A glutamate on one strand of the target, a PAS domain-containing protein from Planctomycetota, stands out at this site as the partner in a salt bridge with the starting nanobody (VHH). All structures and binding effects described here are computed, and only experiments could confirm them.

Target sequence: MGLDPNELVGREVVLDTLGPIIYLGTLVAQDDRGFSLENADLHNASEGHATREQYIVESAREGIRVNRRRIFVLRQAVYSISALSDVLTD

Starting nanobody: QVKLEESGGGSVQAGGSLRLSCAASGHTDSNYFMGWFRQVPGKEREGVARIYIGNSATWYADSVRDRFTISQDNAKNTVYLQMNSLKLEDTAIYYCTLRRATPNFWSIEDGVWGQGTQVTVSS

Numbering runs sequentially along each chain, without an antibody scheme, and residues belong to the binder unless marked as the target's. That glutamate is target E38, paired with R50 in CDR2. In the same loop, Y52 rests on target V9, N55 hydrogen bonds to the backbone of target E7 and V9, and A57 lies against target G10 and R11. From CDR1, F33 covers target V9, G10 and V28.

## Design 1: T102->W + P103->S

With T102->W + P103->S in CDR3, the nanobody scores far below the start. Both original residues graze target A29, and P103 also brushes target D31, R33 and S36. The mutant cannot be placed reliably, so the bulky indole and the loss of proline's rigidity both remain possible causes.

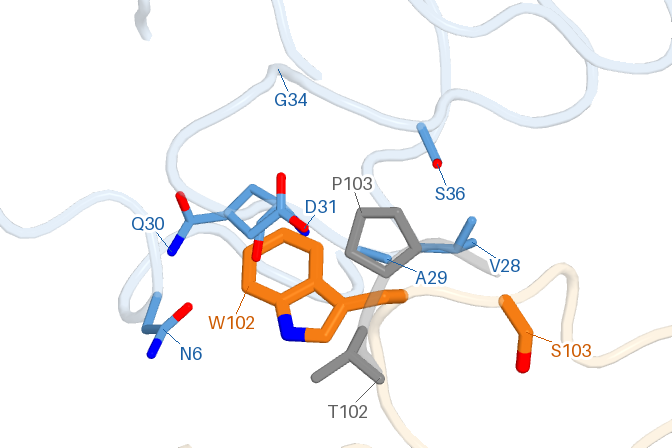
T102->W + P103->S laid onto the earlier pose near target A29, Q30 and D31, with old side chains gray, new ones orange and target residues blue. Dashes in these pictures mark polar contacts in a single prediction; the discussion ignores those that don't recur across predictions.

## Design 2: T102->V

The predicted effect of T102->V is positive, and this becomes the running best. Valine replaces threonine's hydroxyl with a methyl and still only grazes target A29. The gains appear nearby: the P103 backbone hydrogen bonds to target R33, and F105 settles against target F72. A less polar residue of similar shape may help seat CDR3.

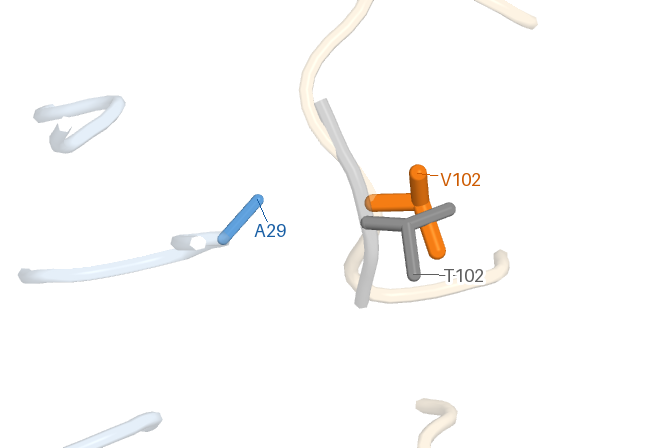
T102->V beside target A29.

## Design 3: R50->E + A101->K

R50->E + A101->K is predicted to destabilize the complex severely. In the running best, R50 lightly contacts target T26, V28 and E38, while A101 in CDR3 skims target V9 and V28 through Q30. No dependable pose emerges. Glutamate could repel target E38, and lysine may not fit where alanine does.

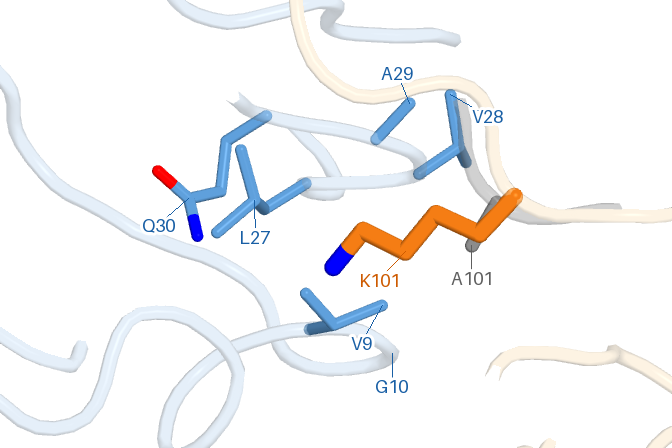
A101->K overlaid on the earlier pose, near target V9, V28, A29 and Q30.

## Design 4: R99->A + V102->I

Computed binding goes down sharply with R99->A + V102->I. In the running best, R99 of CDR3 supplies the salt bridge to target E38, whereas alanine keeps no consistent contact. Isoleucine grazes target A29 as valine does, and W106 gains packing on target V28. The lost charge pair is a plausible cause, though the mutations are not separated.

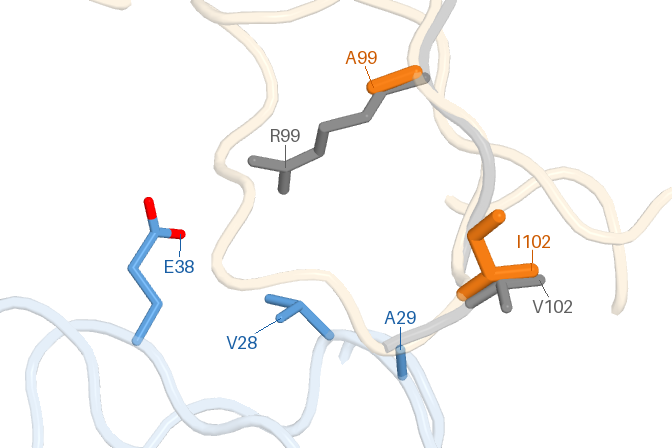
R99->A + V102->I with target V28, A29 and E38.

## Design 5: N31->S + R99->A

The N31->S + R99->A variant is expected to be a much weaker binder. N31 in CDR1 has only a glancing contact with target N6, while alanine at 99 again cannot pair with target E38. The new binding mode is uncertain, but two large losses sharing R99->A suggest that the arginine matters in this background.

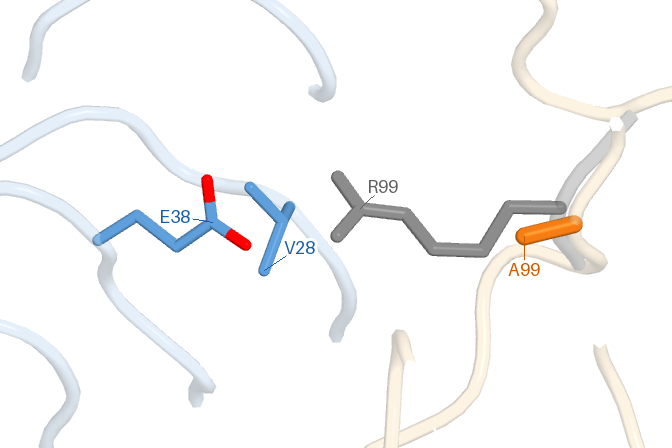
R99->A near target V28 and E38.

## Design 6: P103->D

On its own, P103->D has a strongly negative predicted effect. Proline nestles against target A29, Q30, D31 and F72, with its backbone bonded to target R33. The aspartate version finds no convincing placement. It would put a negative charge near target D31 and remove a nonpolar ring, either of which could unseat the loop.

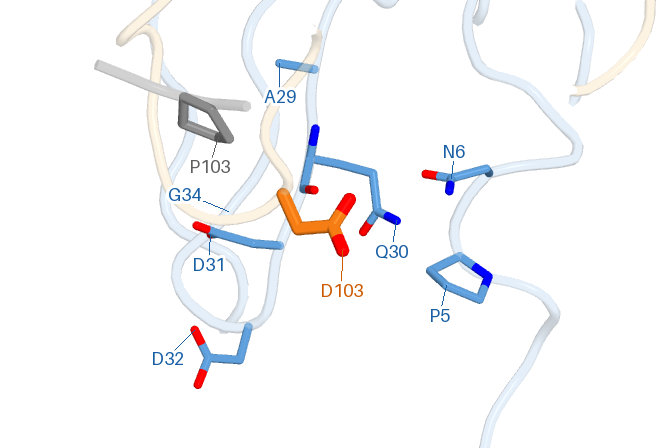
P103->D superimposed on the earlier pose, beside target A29, Q30, D31 and D32.

## Design 7: N55->T

N55->T scores far below the running best. The asparagine in CDR2 hydrogen bonds to the backbone of target N6, E7 and V9, where a helix gives way to a loop. With threonine the pose is unresolved. Its short, branched side chain probably cannot reproduce the reach and geometry of the amide.

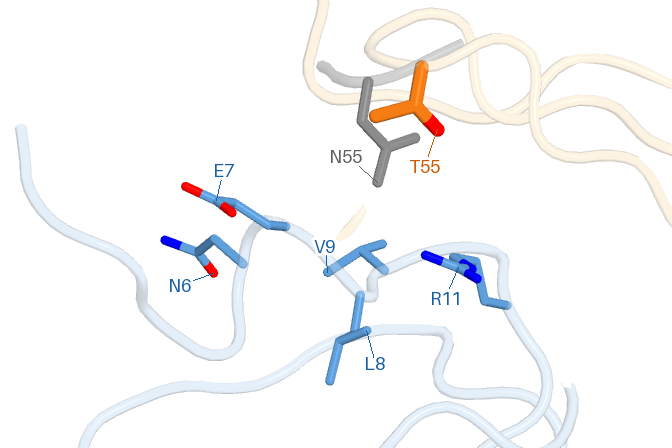
N55->T next to target N6, E7 and V9.

## Design 8: F33->M + R99->Y

Combining F33->M + R99->Y is predicted to destabilize the complex greatly. A flexible chain replaces the flat ring over target V9, G10 and V28, and neutral tyrosine cannot form arginine's salt bridge to target E38. Both CDR1 and CDR3 may lose their hold, but there is no trustworthy structure to check.

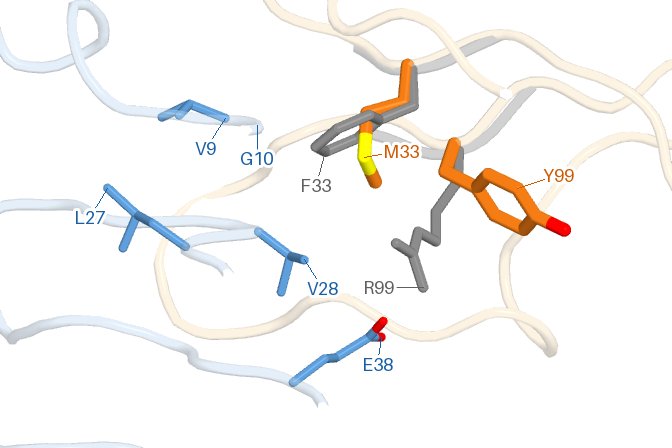
F33->M + R99->Y laid onto the earlier pose, with target V9, G10, V28 and E38.

## Design 9: V102->I + I108->W

Computed binding is essentially unchanged by V102->I + I108->W, so neither is kept. I102 brushes target D31 and R33 in addition to A29. Further along CDR3, tryptophan lies against target R70, which I108 hardly reaches. An indole can pair well with arginine, yet the added contact brings no net benefit in this combination.

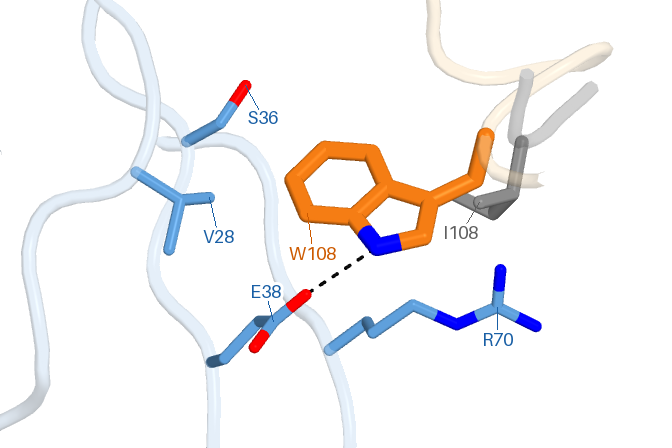
I108->W near target S36, E38 and R70.

## Design 10: N31->D + F33->Y

N31->D + F33->Y sends computed binding steeply down. Aspartate adds a charge where N31 skims target N6, and tyrosine adds a hydroxyl to the ring covering target V9, G10 and V28. Burying that hydroxyl without a partner could be costly, although the mutant's position is too uncertain to assign a cause.

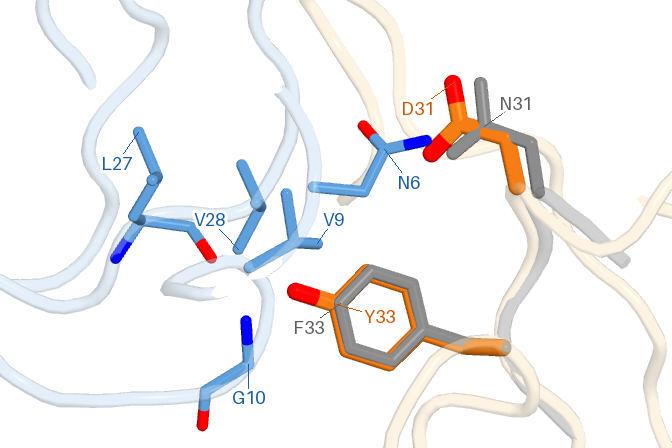
N31->D + F33->Y overlaid on the earlier pose, near target N6, V9, G10 and V28.

## Design 11: A57->V

A57->V scores about level with the running best and is not carried forward. Either side chain rests on target G10 and R11. This CDR2 position seems to have room for two more methyl groups without offering them anything new to touch.

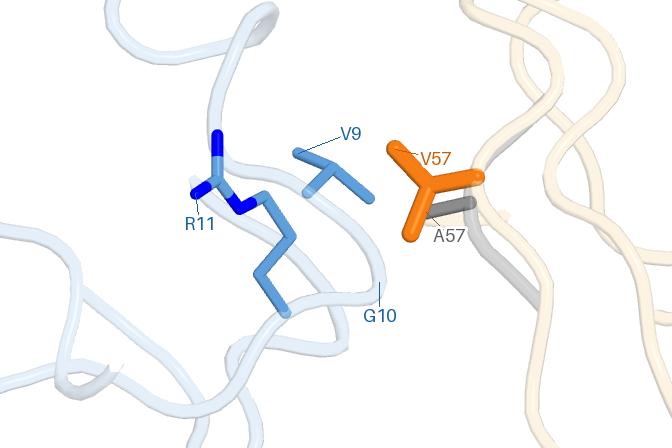
A57->V against target G10 and R11.

## Design 12: N55->S

The predicted effect of N55->S is strongly negative. No reliable pose replaces the one in which asparagine bonds to the backbone of target N6, E7 and V9. Serine is unbranched, so threonine's branch alone is unlikely to explain design 7. A short side chain ending in a hydroxyl appears to be a poor substitute for the amide.

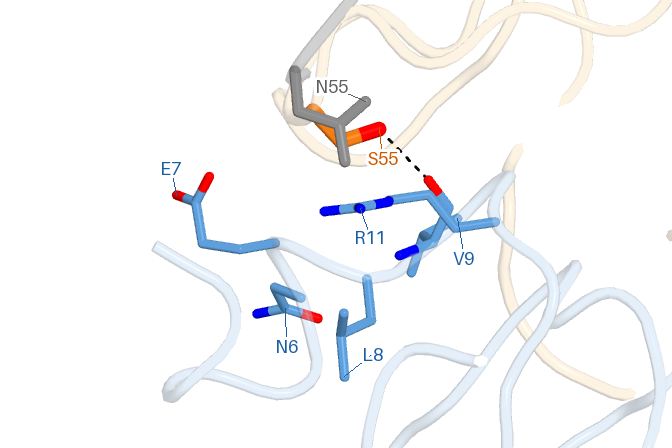
N55->S beside target N6, E7 and V9.

## Design 13: V102->G

V102->G is expected to give a weaker binder. Position 102 still grazes target A29, but its neighbours rearrange. R99 loses its salt bridge to target E38, and P103 no longer packs against target A29 and Q30. New packing by F105 on target V28, and by W106 on target V28 and S36, does not compensate. Glycine's flexibility may let CDR3 shift.

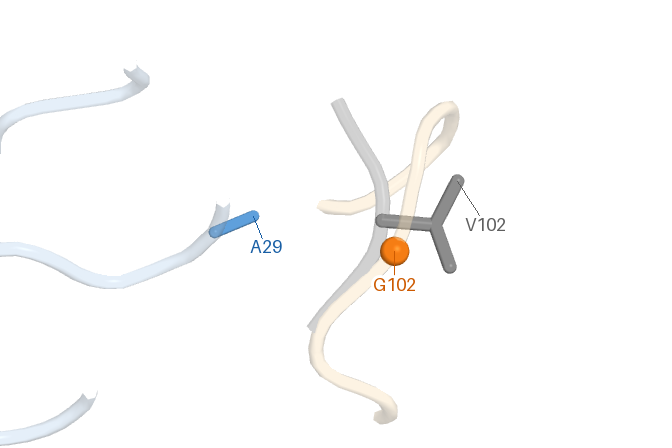
V102->G next to target A29.

## Design 14: N55->G

With N55->G, the design again scores far below the running best. Glycine has no side chain to offer the backbone of target N6, E7 and V9, and the complex is left ill defined. Glycine readily adopts the unusual backbone angles that asparagine allows, so the result suggests that N55 does more than shape a turn.

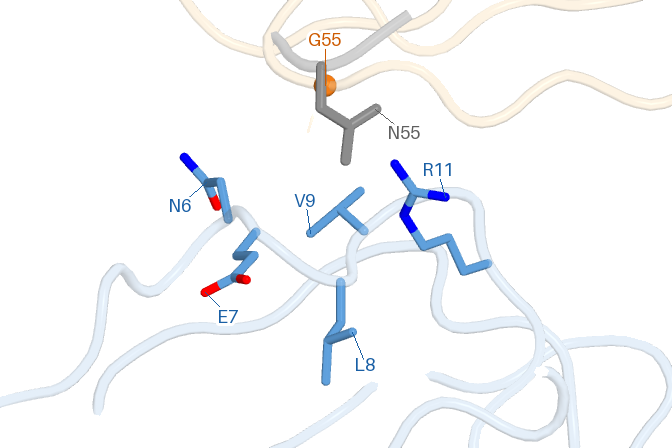
N55->G placed on the earlier pose, near target N6, E7 and V9.

## Design 15: N55->K

N55->K is predicted to destabilize the complex heavily. Lysine can donate hydrogen bonds, but it is long, flexible and charged, probably a poor match for the backbone groups of target N6, E7 and V9 that the compact amide engages. As with the other replacements here, no credible pose results.

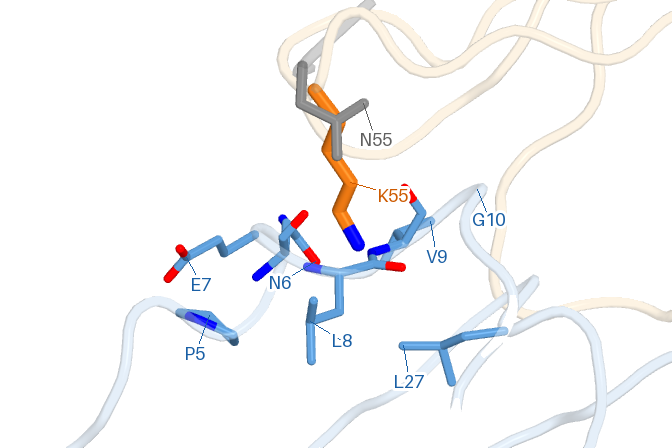
N55->K superimposed on the earlier pose, among target N6, E7, L8 and V9.

## Design 16: F33->W + P103->A

Computed binding goes up with F33->W + P103->A, and both join V102 in the new running best. Tryptophan keeps the packing on target V9 and G10 and hydrogen bonds to the backbone of target V28, presumably through the indole NH that phenylalanine lacks.

A103 lies against target R33 and F72, and its backbone bonds to target D31 instead of R33. Unlike proline, alanine has a backbone NH to donate. Nearby, A101 gains packing on target A29 and a backbone-to-backbone hydrogen bond with target Q30, while V102 settles on target D31. R99 loses its salt bridge to target E38, and F105 leaves target F72. The new hydrogen bonds may outweigh those losses, but neither mutation can be credited alone.

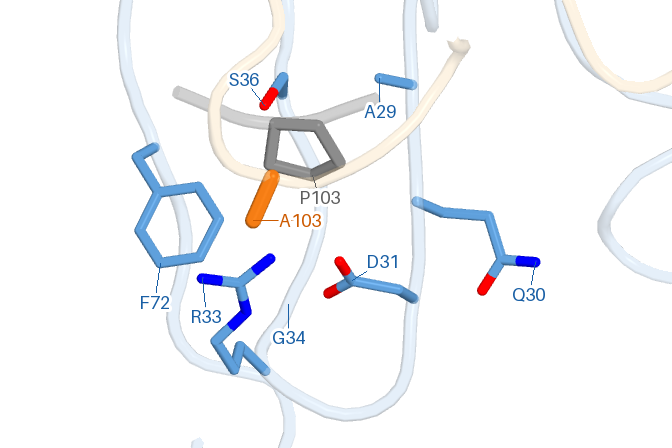
P103->A with target Q30, D31, R33 and F72.

## Design 17: V102->R

V102->R scores below the new running best. Valine's packing on target D31 gives way to faint contacts with target A29, Q30, D31 and S36. Although arginine beside aspartate looks attractive, no salt bridge appears, so the mutation seems to trade a snug contact for a mobile chain.

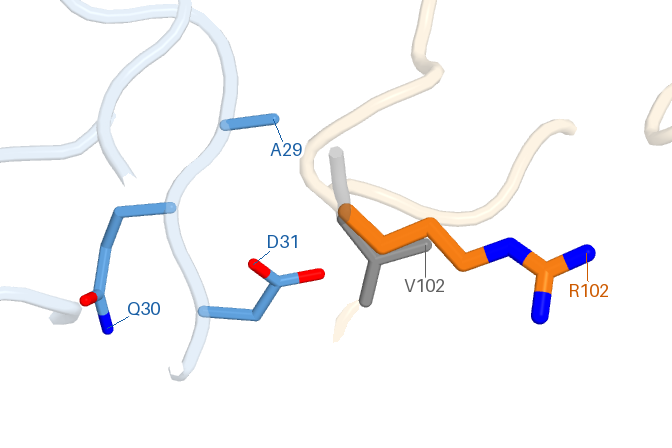
V102->R near target A29, Q30 and D31.

## Design 18: Y52->N + V102->L

A much weaker binder is expected from Y52->N + V102->L. Asparagine removes the CDR2 ring resting on target V9, and leucine lengthens the side chain against target D31 and moves its branch outward. Either could spoil the fit, and without a dependable pose the contacts cannot say which.

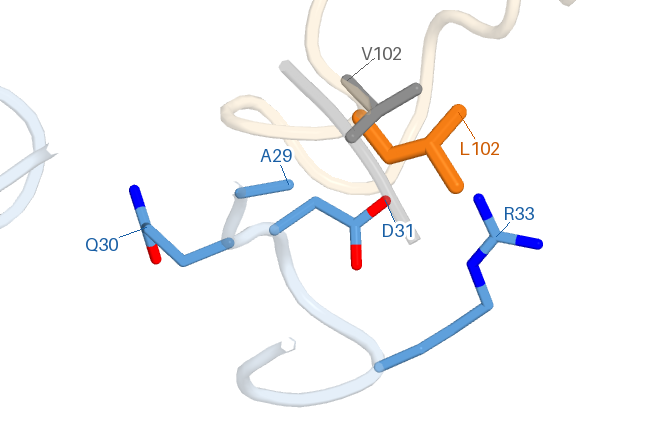
V102->L overlaid on the earlier pose, beside target A29, D31 and R33.

## Design 19: V102->W

The predicted effect of V102->W is large and negative. Where valine sits against target D31, tryptophan only skims target A29, D31, R33 and S36, and A103 loses its packing on target R33. The indole probably keeps the loop from seating closely, which would also fit design 1.

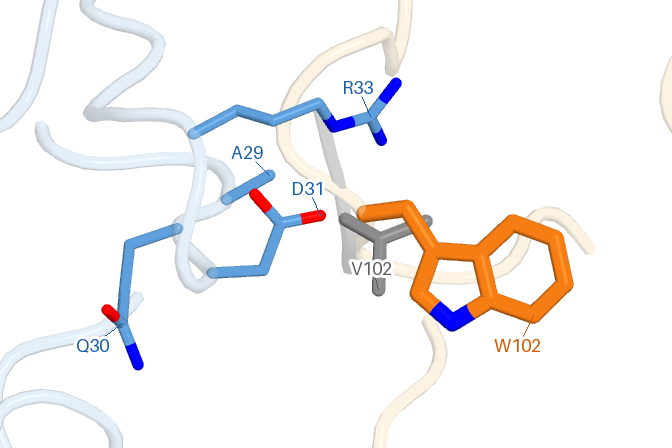
V102->W near target A29, D31 and R33.

## The overall best

Design 16 is the overall best, carrying F33->W + T102->V + P103->A. It scores far above the start, and its interface is predicted with moderate confidence.

Final sequence: QVKLEESGGGSVQAGGSLRLSCAASGHTDSNYWMGWFRQVPGKEREGVARIYIGNSATWYADSVRDRFTISQDNAKNTVYLQMNSLKLEDTAIYYCTLRRAVANFWSIEDGVWGQGTQVTVSS

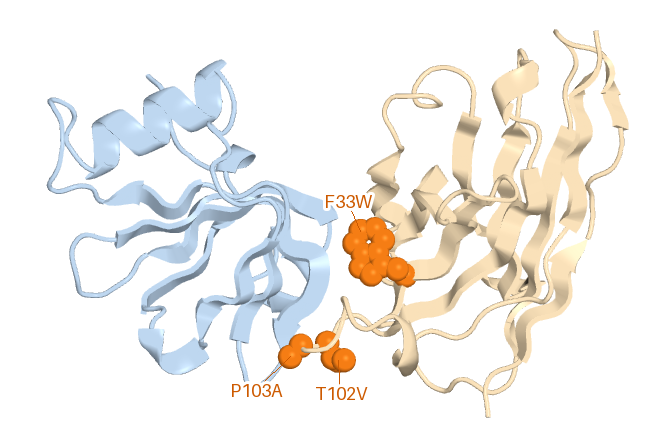
The final complex, with the target pale blue, the binder pale orange and the mutated side chains W33, V102 and A103 as orange spheres.

## What this target wants

The predictions favor a binder that hydrogen bonds to the target's backbone while covering the nonpolar patch around target V9 and V28. N55 is the clearest case, since threonine, serine, glycine and lysine all fare far worse. The favored design covers the patch with aromatics, Y52 and W33, with the tryptophan also bonding to the target backbone.

Along target A29 to D31, the predictions favor compact CDR3 residues: alanine at 101, valine at 102 and alanine at 103, the last tested only together with W33. F105 lies over target V28 and A29, and W106 spans target V28, S36 to E38, R70 and I71. Target E38 takes a hydrogen bond from W106 and a salt bridge from R50. Its arginine partner varies between designs, and every variant replacing R50 or R99 scores far lower, though always alongside another mutation, so keeping both is prudent.

The changes to avoid on this evidence are replacing N55, putting glycine, arginine or tryptophan at 102, and placing aspartate at 103 near target D31. Extra bulk at 57, or at 108 in the one pairing tried, brings no predicted gain.